The target is a nucleotide pyrophosphohydrolase from Gordonia.

Target sequence: MGGDGLRYGMSFHRVGAPEGIVSELVYVQELWRKRAEVAQECADELGELATALNYVLRANYFGSGCVEGDLLFDALTRVLRGGSRSLARSSTDAASLATASEHAIAEMEAADAEESIGE

Starting minibinder sequence: NNLEEWVYEQVDKMKDILRSFKKALEEMIEKILASNLSEEEKEMLKDILEAVIKRADELIAFIEKKV

The two are predicted to dock like this:
Amino acid sequence: MGGDGLRYGMSFHRVGAPEGIVSELVYVQELWRKRAEVAQECADELGELATALNYVLRANYFGSGCVEGDLLFDALTRVLRGGSRSLARSSTDAASLATASEHAIAEMEAADAEESIGE
Amino acid sequence: NNLEEWVYEQVDKMKDILRSFKKALEEMIEKILASNLSEEEKEMLKDILEAVIKRADELIAFIEKKV
């Protein structure tokens, strides 16, 4: 813990104050719980958008009757499919973030339980 | 710590993907409007893509609010 605030009761915490140490551990655990929750919500929302884009990828709602129209529909299809794949990958990455956050919580809880026992 | 930095990097990457996708859809709308498609086809495709853009904007706002 840093600075002269350590000795004068500023917003800092010190190792010699067991209550202060527990408060920071609880704060860090709650921070990672919130991150896991948000990460999973992001994964769900990104996955929903990726799925919705498959609905709009029904090609040829309108026949254009010209080569330029067909090329434009091909370009649109590629943008939507590329976007859907990219968002699905982002959804998977967000789910991995949620898992990593849960692992951090579990490691903190395991360490806290051992510390309480060893004291 | 590494996990906290990784979290911020993933959040930024998600927003960048959404912004890049939104830009690609806006460019497609411009190409559609400049094309020789019928006015009915242009309006229908524009409406569809704008709805997707609105959804992308809602996700960006959700991410920014939660982070």
């Amino acid at each position: 813990m840093g600075g002269d605030g350590l000795r004068y009761g500023m917003s800092f915490h010190r190792v010699g104050a067991p209550e202060g140490i527990v408060s920071e551990l609880v704060y860090v655990q709650e921070l990672w719980r919130k991150r896991a929750e948000v990460a999973q919500e992001c994964a769900d929302e990104l996955g929903e958008l990726a799925t919705a884009l498959n609905y709009v990828l029904r090609a040829n709602y309108f026949g254009s009757g010209c080569v330029e129209g067909d090329l434009l529909f091909d370009a649109l299809t590629r943008v939507l499919r590329g976007g859907s794949r990219s968002l699905a990958r982002s959804s998977t990455d967000a789910a991995s973030l949620a898992t990593a956050s849960e692992h951090a919580i579990a490691e903190m809880e395991a360490a806290d339980a051992e510390e309480s026992i060893g004291e | 710590n590494n996990l906290e930095e990784w979290v911020y990097e993933q959040v930024d990457k998600m927003k960048d993907i959404l912004r890049s996708f939104k830009k690609a859809l806006e460019e497609m709308i411009e190409k559609i409007l400049a094309s020789n498609l019928s006015e009915e086809e242009k309006e229908m495709l524009k409406d569809i893509l704008e709805a997707v853009i609105k959804r992308a904007d809602e996700l960006i706002a959700f991410i920014e609010k939660k982070v």

All structures and outcomes described here are computed rather than measured.

The first variant carries E9Q, in helix 1 of the binder, where the glutamate makes no lasting contact with the target. As a variant of the starting design, E9Q is predicted to be an equally effective binder. The glutamine also stays clear of the target, which probably explains why the charge matters little. The starting design remains the running best.

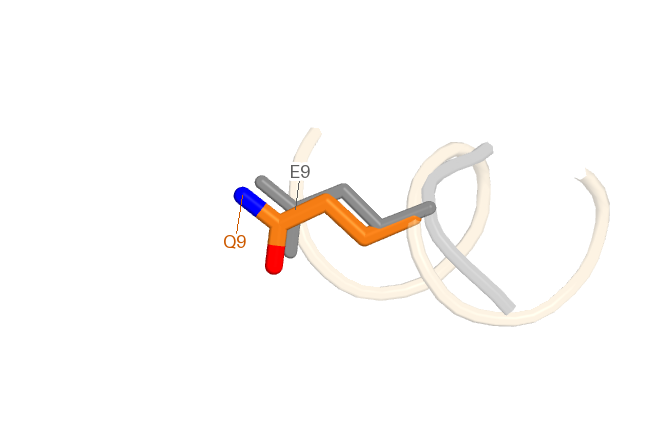
Binder edit E9Q, with the old side chain gray and the new one orange; target residues, otherwise blue, are too distant to be drawn. Dashes in these pictures mark polar contacts in a single prediction; only those that persist from model to model count as bonds in the text.

R55M replaces a helix 2 arginine that forms a salt bridge with target E45 and lies against target L49. Relative to the running best, R55M is predicted to bind worse, and it is dropped. The variant cannot be placed reliably on the target, so its contacts are unknown, although an uncharged methionine could not keep the salt bridge.

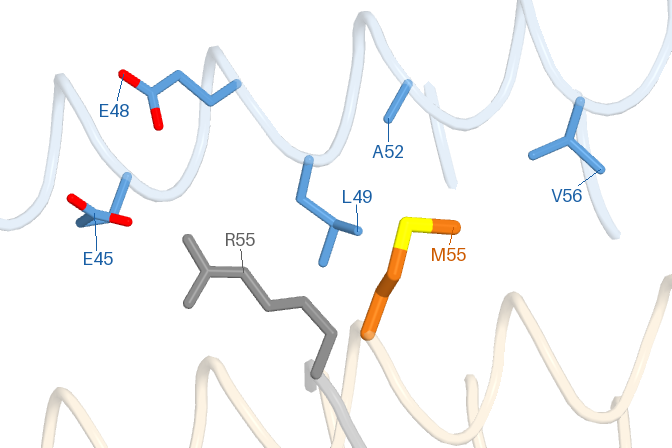
Binder edit R55M, with target E45, E48, L49, A52 and V56.

Q10W alters a helix 1 glutamine that only grazes target D93 and L97. With Q10W, the modelled association with the target improves greatly, and this variant becomes the running best. The tryptophan rests against target C42, D93, A94 and L97, while binder L3 and W6 gain contacts with target A100 and S96, respectively. The large ring probably fills space between target helices that glutamine leaves open.

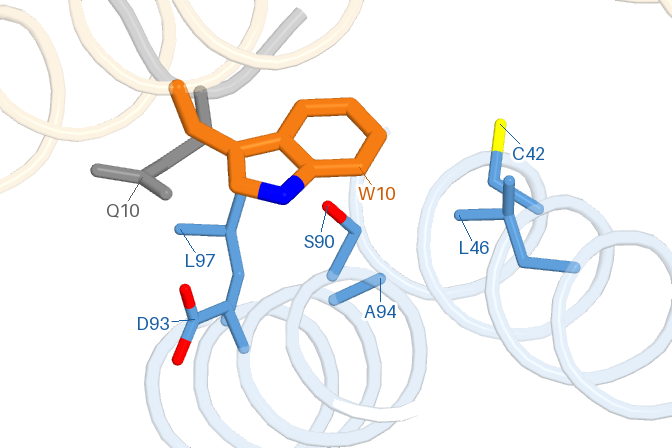
Binder edit Q10W, with target C42, L46, S90, D93, A94 and L97.

I48F exchanges a helix 2 isoleucine that sits against target V56. Predicted affinity following I48F turns out much lower, so isoleucine stays. The phenylalanine still meets V56 but gains no partner, while binder W10 loses target D93 and binder M28 loses target V79. The ring may be too bulky here, shifting the binder at distant sites.

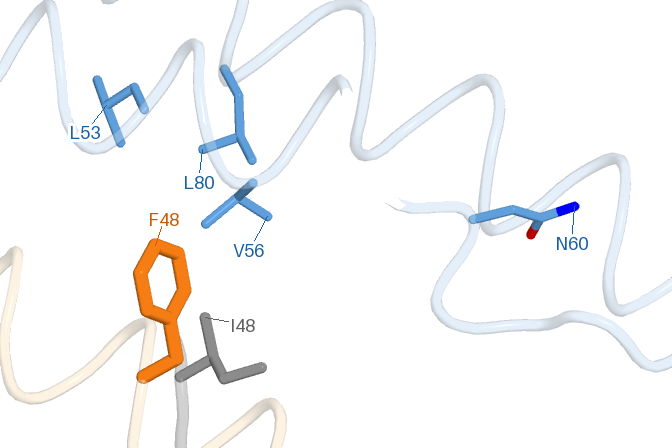
Binder edit I48F, with target L53, V56, N60 and L80.

A24M lengthens a helix 1 residue in marginal contact with target V79. All told, the A24M variant is expected to bind the target more weakly, and it is not kept. The methionine settles against V79, but binder F21 loses its own contact with that residue. The longer side chain may simply displace a useful interaction.

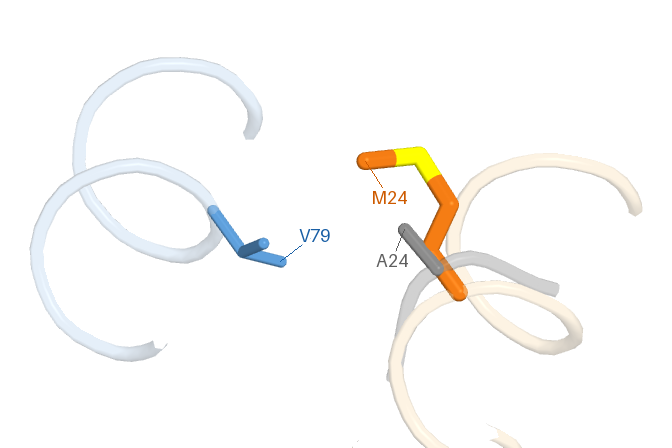
Binder edit A24M, with target V79.

I63A trims a helix 2 isoleucine that just reaches target C42. The computed effect is a tighter hold on the target, and I63A joins Q10W in the running best. The alanine has no persistent target contact, but binder I17 now meets target S86. The benefit seems indirect, perhaps because removing bulk lets the binder's helices seat more comfortably.

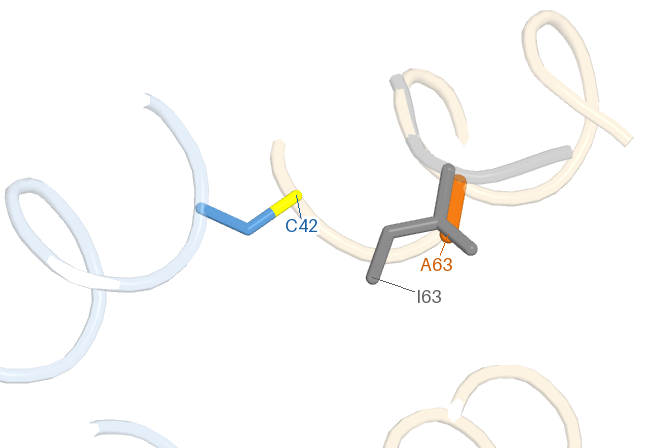
Binder edit I63A, with target C42.

L25Q changes a helix 1 leucine that lightly brushes target V79 and L80. As a variant of the running best, L25Q is predicted to be a much weaker binder and is set aside. The glutamine brushes the same residues. Elsewhere, binder L18 loses target L87, while other contacts appear, including a salt bridge from binder R55 to target E48. These shifts do not explain so large a decline, which may reflect the cost of burying a polar amide among nonpolar side chains.

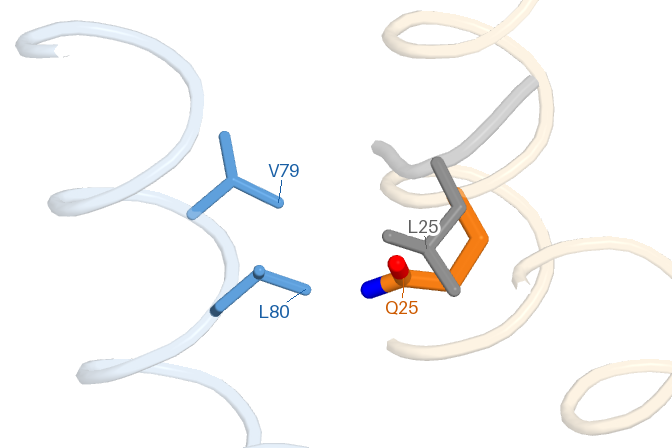
Binder edit L25Q, with target V79 and L80.

W6N replaces a helix 1 tryptophan that lies across target S96, L97 and A100. Relative to the running best, W6N is expected to bind far worse, and tryptophan is retained. The asparagine keeps only a faint contact with L97. A short polar side chain probably cannot cover this largely nonpolar stretch of target helix, and asparagine is also a poor helix former.

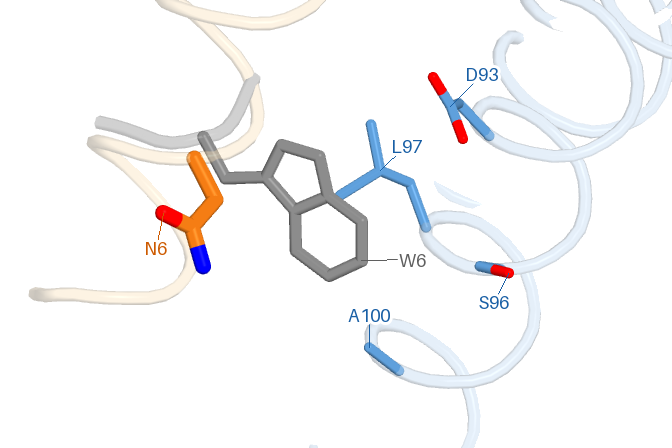
Binder edit W6N, with target D93, S96, L97 and A100.

R55F puts an aromatic ring in place of the binder arginine that pairs with target E45 and leans on target L49. With R55F, the modelled association deteriorates sharply, and the edit is discarded. The phenylalanine touches both residues but cannot form the salt bridge. Binder L18 also loses target L87, and binder K66 approaches the like-charged target K34. Together with R55M, this suggests that a purely hydrophobic side chain is a poor match for this acidic part of the target.

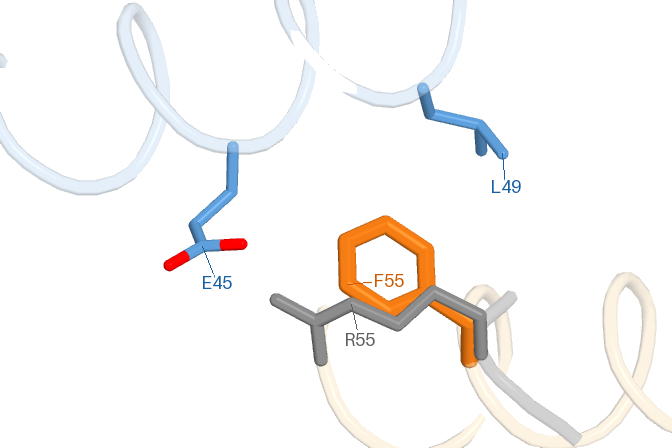
Binder edit R55F, with target E45 and L49.

L45R substitutes a helix 2 leucine that rests on F62, in a target loop. Computed affinity following L45R turns out much lower, leaving the running best unchanged. The arginine hydrogen-bonds to the backbone of target Y61 but gives up the contact with F62, and the salt bridge between binder R55 and target E45 disappears. The hydrogen bond probably cannot repay the lost packing and the cost of placing a charge in a hydrophobic patch.

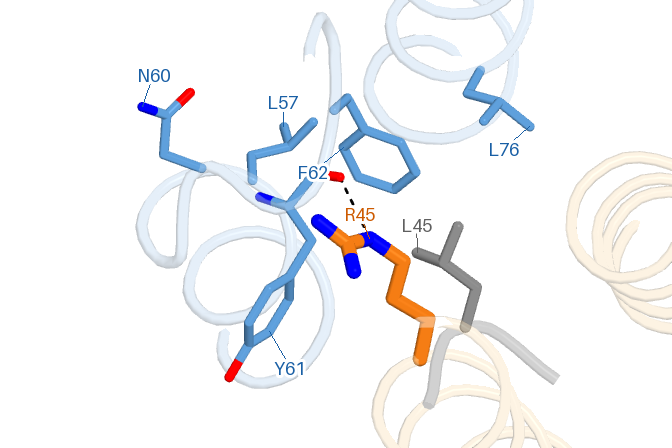
Binder edit L45R, with target L57, N60, Y61, F62 and L76.

K66I alters a lysine near the end of helix 2 that contacts target V38. All told, the K66I variant is predicted to bind the target more strongly, and the edit is carried forward with Q10W and I63A. The isoleucine nestles against target R35, V38 and A39, and its backbone hydrogen-bonds to R35. Binder K65 also reaches V38. A branched nonpolar side chain seems to suit this surface well enough to outweigh losses elsewhere, including the hydrogen bond from binder N36 to target E68.

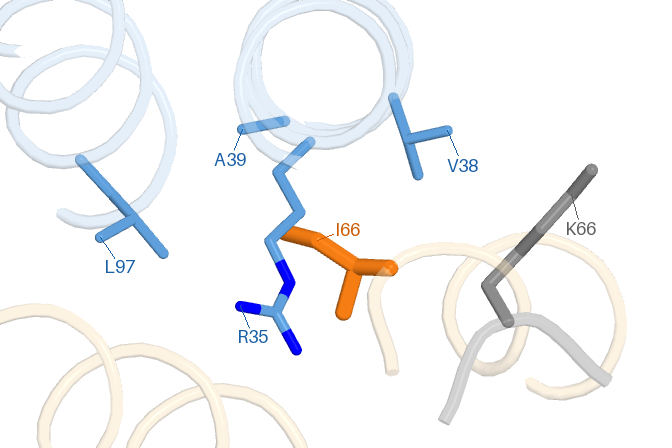
Binder edit K66I, with the old binder laid onto the new pose beside target R35, V38, A39 and L97.

E41N changes a glutamate in binder helix 2 that lies against target F62. The predicted hold on the target is neither tighter nor looser, and the edit is not adopted. The asparagine instead contacts target Y61 and hydrogen-bonds to its backbone. Binder N36 regains target E68 while binder I32 loses target L72, so gains and losses may cancel.

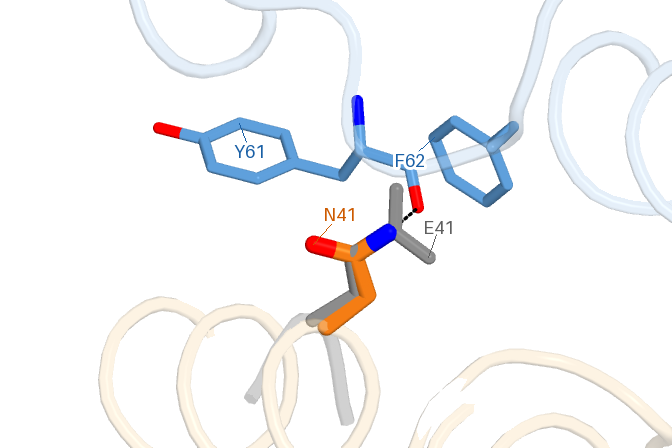
Binder edit E41N, with target Y61 and F62.

L37E replaces a leucine in the binder's connecting loop that touches target F62 and L72. As a variant of the running best, L37E is computed to be about as effective a binder, and leucine stays. The glutamate keeps the contact with F62 but not with L72, while binder M28 picks up L72 and releases target V79. This rearrangement may compensate for the missing leucine.

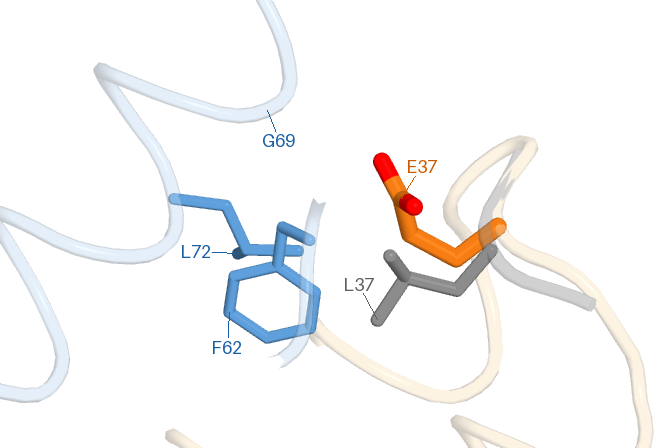
Binder edit L37E, with target F62, G69 and L72.

E41M returns to the binder glutamate that rests against target F62. Relative to the running best, E41M is predicted to bind about the same and is not carried forward. Like asparagine, the methionine contacts target Y61 instead. Acidic, neutral polar and nonpolar side chains all fare alike, suggesting that this position contributes little.

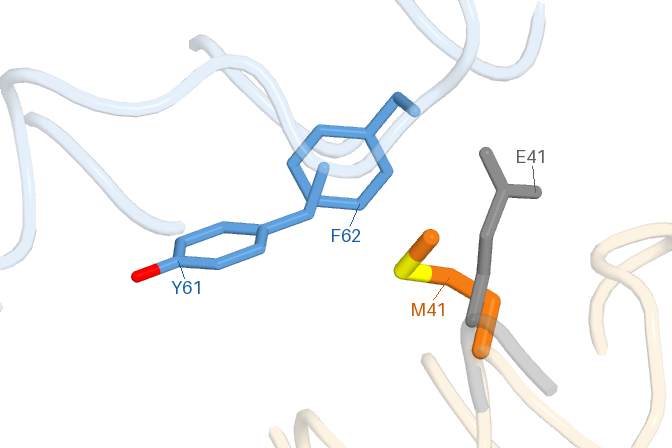
Binder edit E41M, with target Y61 and F62.

F62P exchanges a phenylalanine late in binder helix 2 that covers target V38, E41 and C42. With F62P, the modelled association seems to hold, and the running best stays as it is. The proline only skims V38. Binder L25 and L59 gain target V79 and L46, respectively, but binder I48 and K65 lose contacts, and binder R55 loses its salt bridge. The contacts do not readily explain this tolerance, particularly as proline usually disrupts helices.

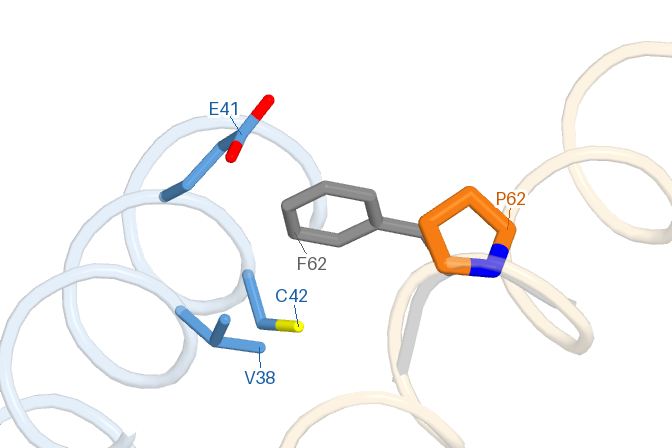
Binder edit F62P, with target V38, E41 and C42.

A24M is now made in a binder that also carries I63A and K66I, where the alanine sits against target V79. Predicted affinity following A24M turns out essentially unchanged, and alanine is kept. The methionine makes only slight contact with V79, and binder N36 regains its hydrogen bond to target E68. The cost of this edit appears to depend on the surrounding design, but the extra length helps in neither setting.

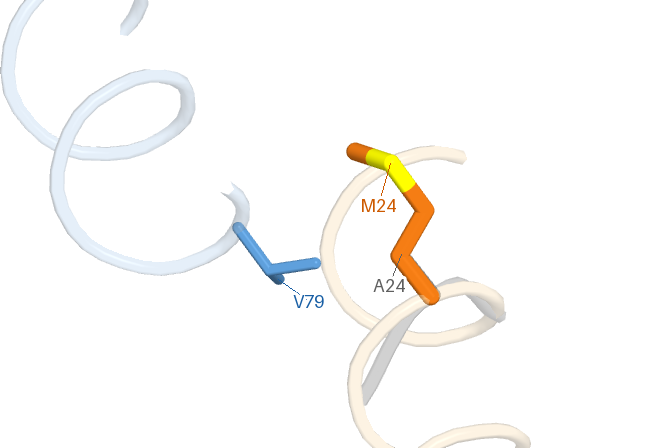
Binder edit A24M, shown beside target V79.

N1A alters the binder's first residue, which has no stable contact with the target. All told, the N1A variant is expected to bind the target about as strongly, and it is not retained. The alanine likewise finds no partner, consistent with a terminus that lies outside the interface.

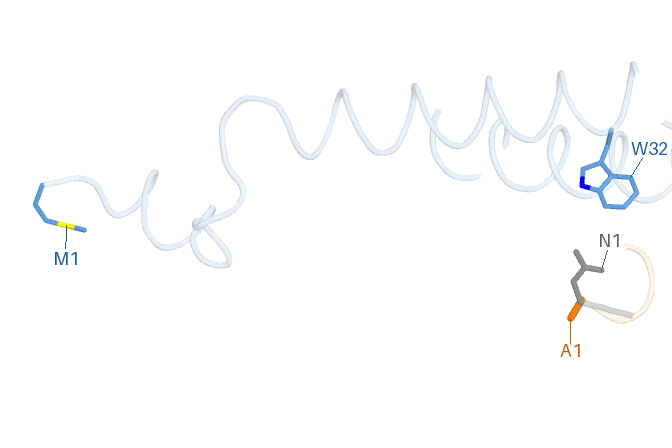
Binder edit N1A, with target M1 and W32.

The best design overall combines Q10W, I63A and K66I. It is predicted to bind far better than the starting design, and its interface is modelled with confidence.

Final sequence: NNLEEWVYEWVDKMKDILRSFKKALEEMIEKILASNLSEEEKEMLKDILEAVIKRADELIAFAEKIV

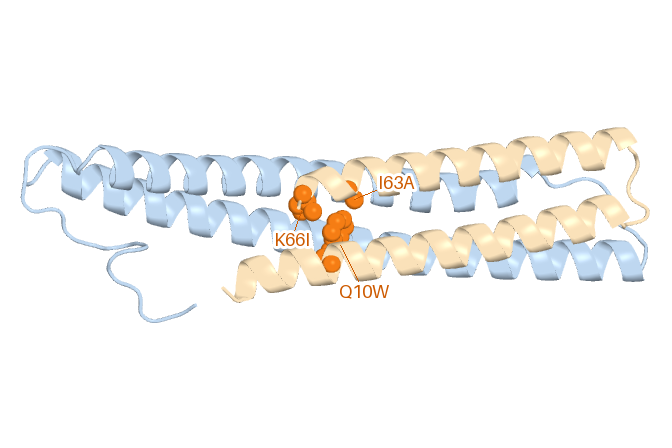
The final complex, with the target pale blue, the binder pale orange and the side chains that differ from the start as orange spheres.

The predictions favor a binder whose two helices present a mostly nonpolar face to this target. On helix 1, they favor large aromatic side chains at positions 6 and 10. W6 covers target S96, L97 and A100, while W10 fits among target C42, D93, A94 and L97 and, in the final design, hydrogen-bonds to the backbone of target S90. Aliphatic side chains are preferred at binder L25 near target V79 and L80, at binder L45 against target F62, at binder I48 against target V56, and at binder I66 against target R35, V38 and A39. Beside target E45, binder position 55 does better with arginine than with either hydrophobic replacement, although the salt bridge itself is not always needed. Small alanine serves well at binder positions 24 and 63.

The predictions disfavor a polar or charged residue at binder positions 6, 25 and 45, an aromatic ring at 48, and a purely hydrophobic side chain at 55. Binder positions 1, 9, 37, 41 and 62 tolerate the edits tried but gain nothing from them.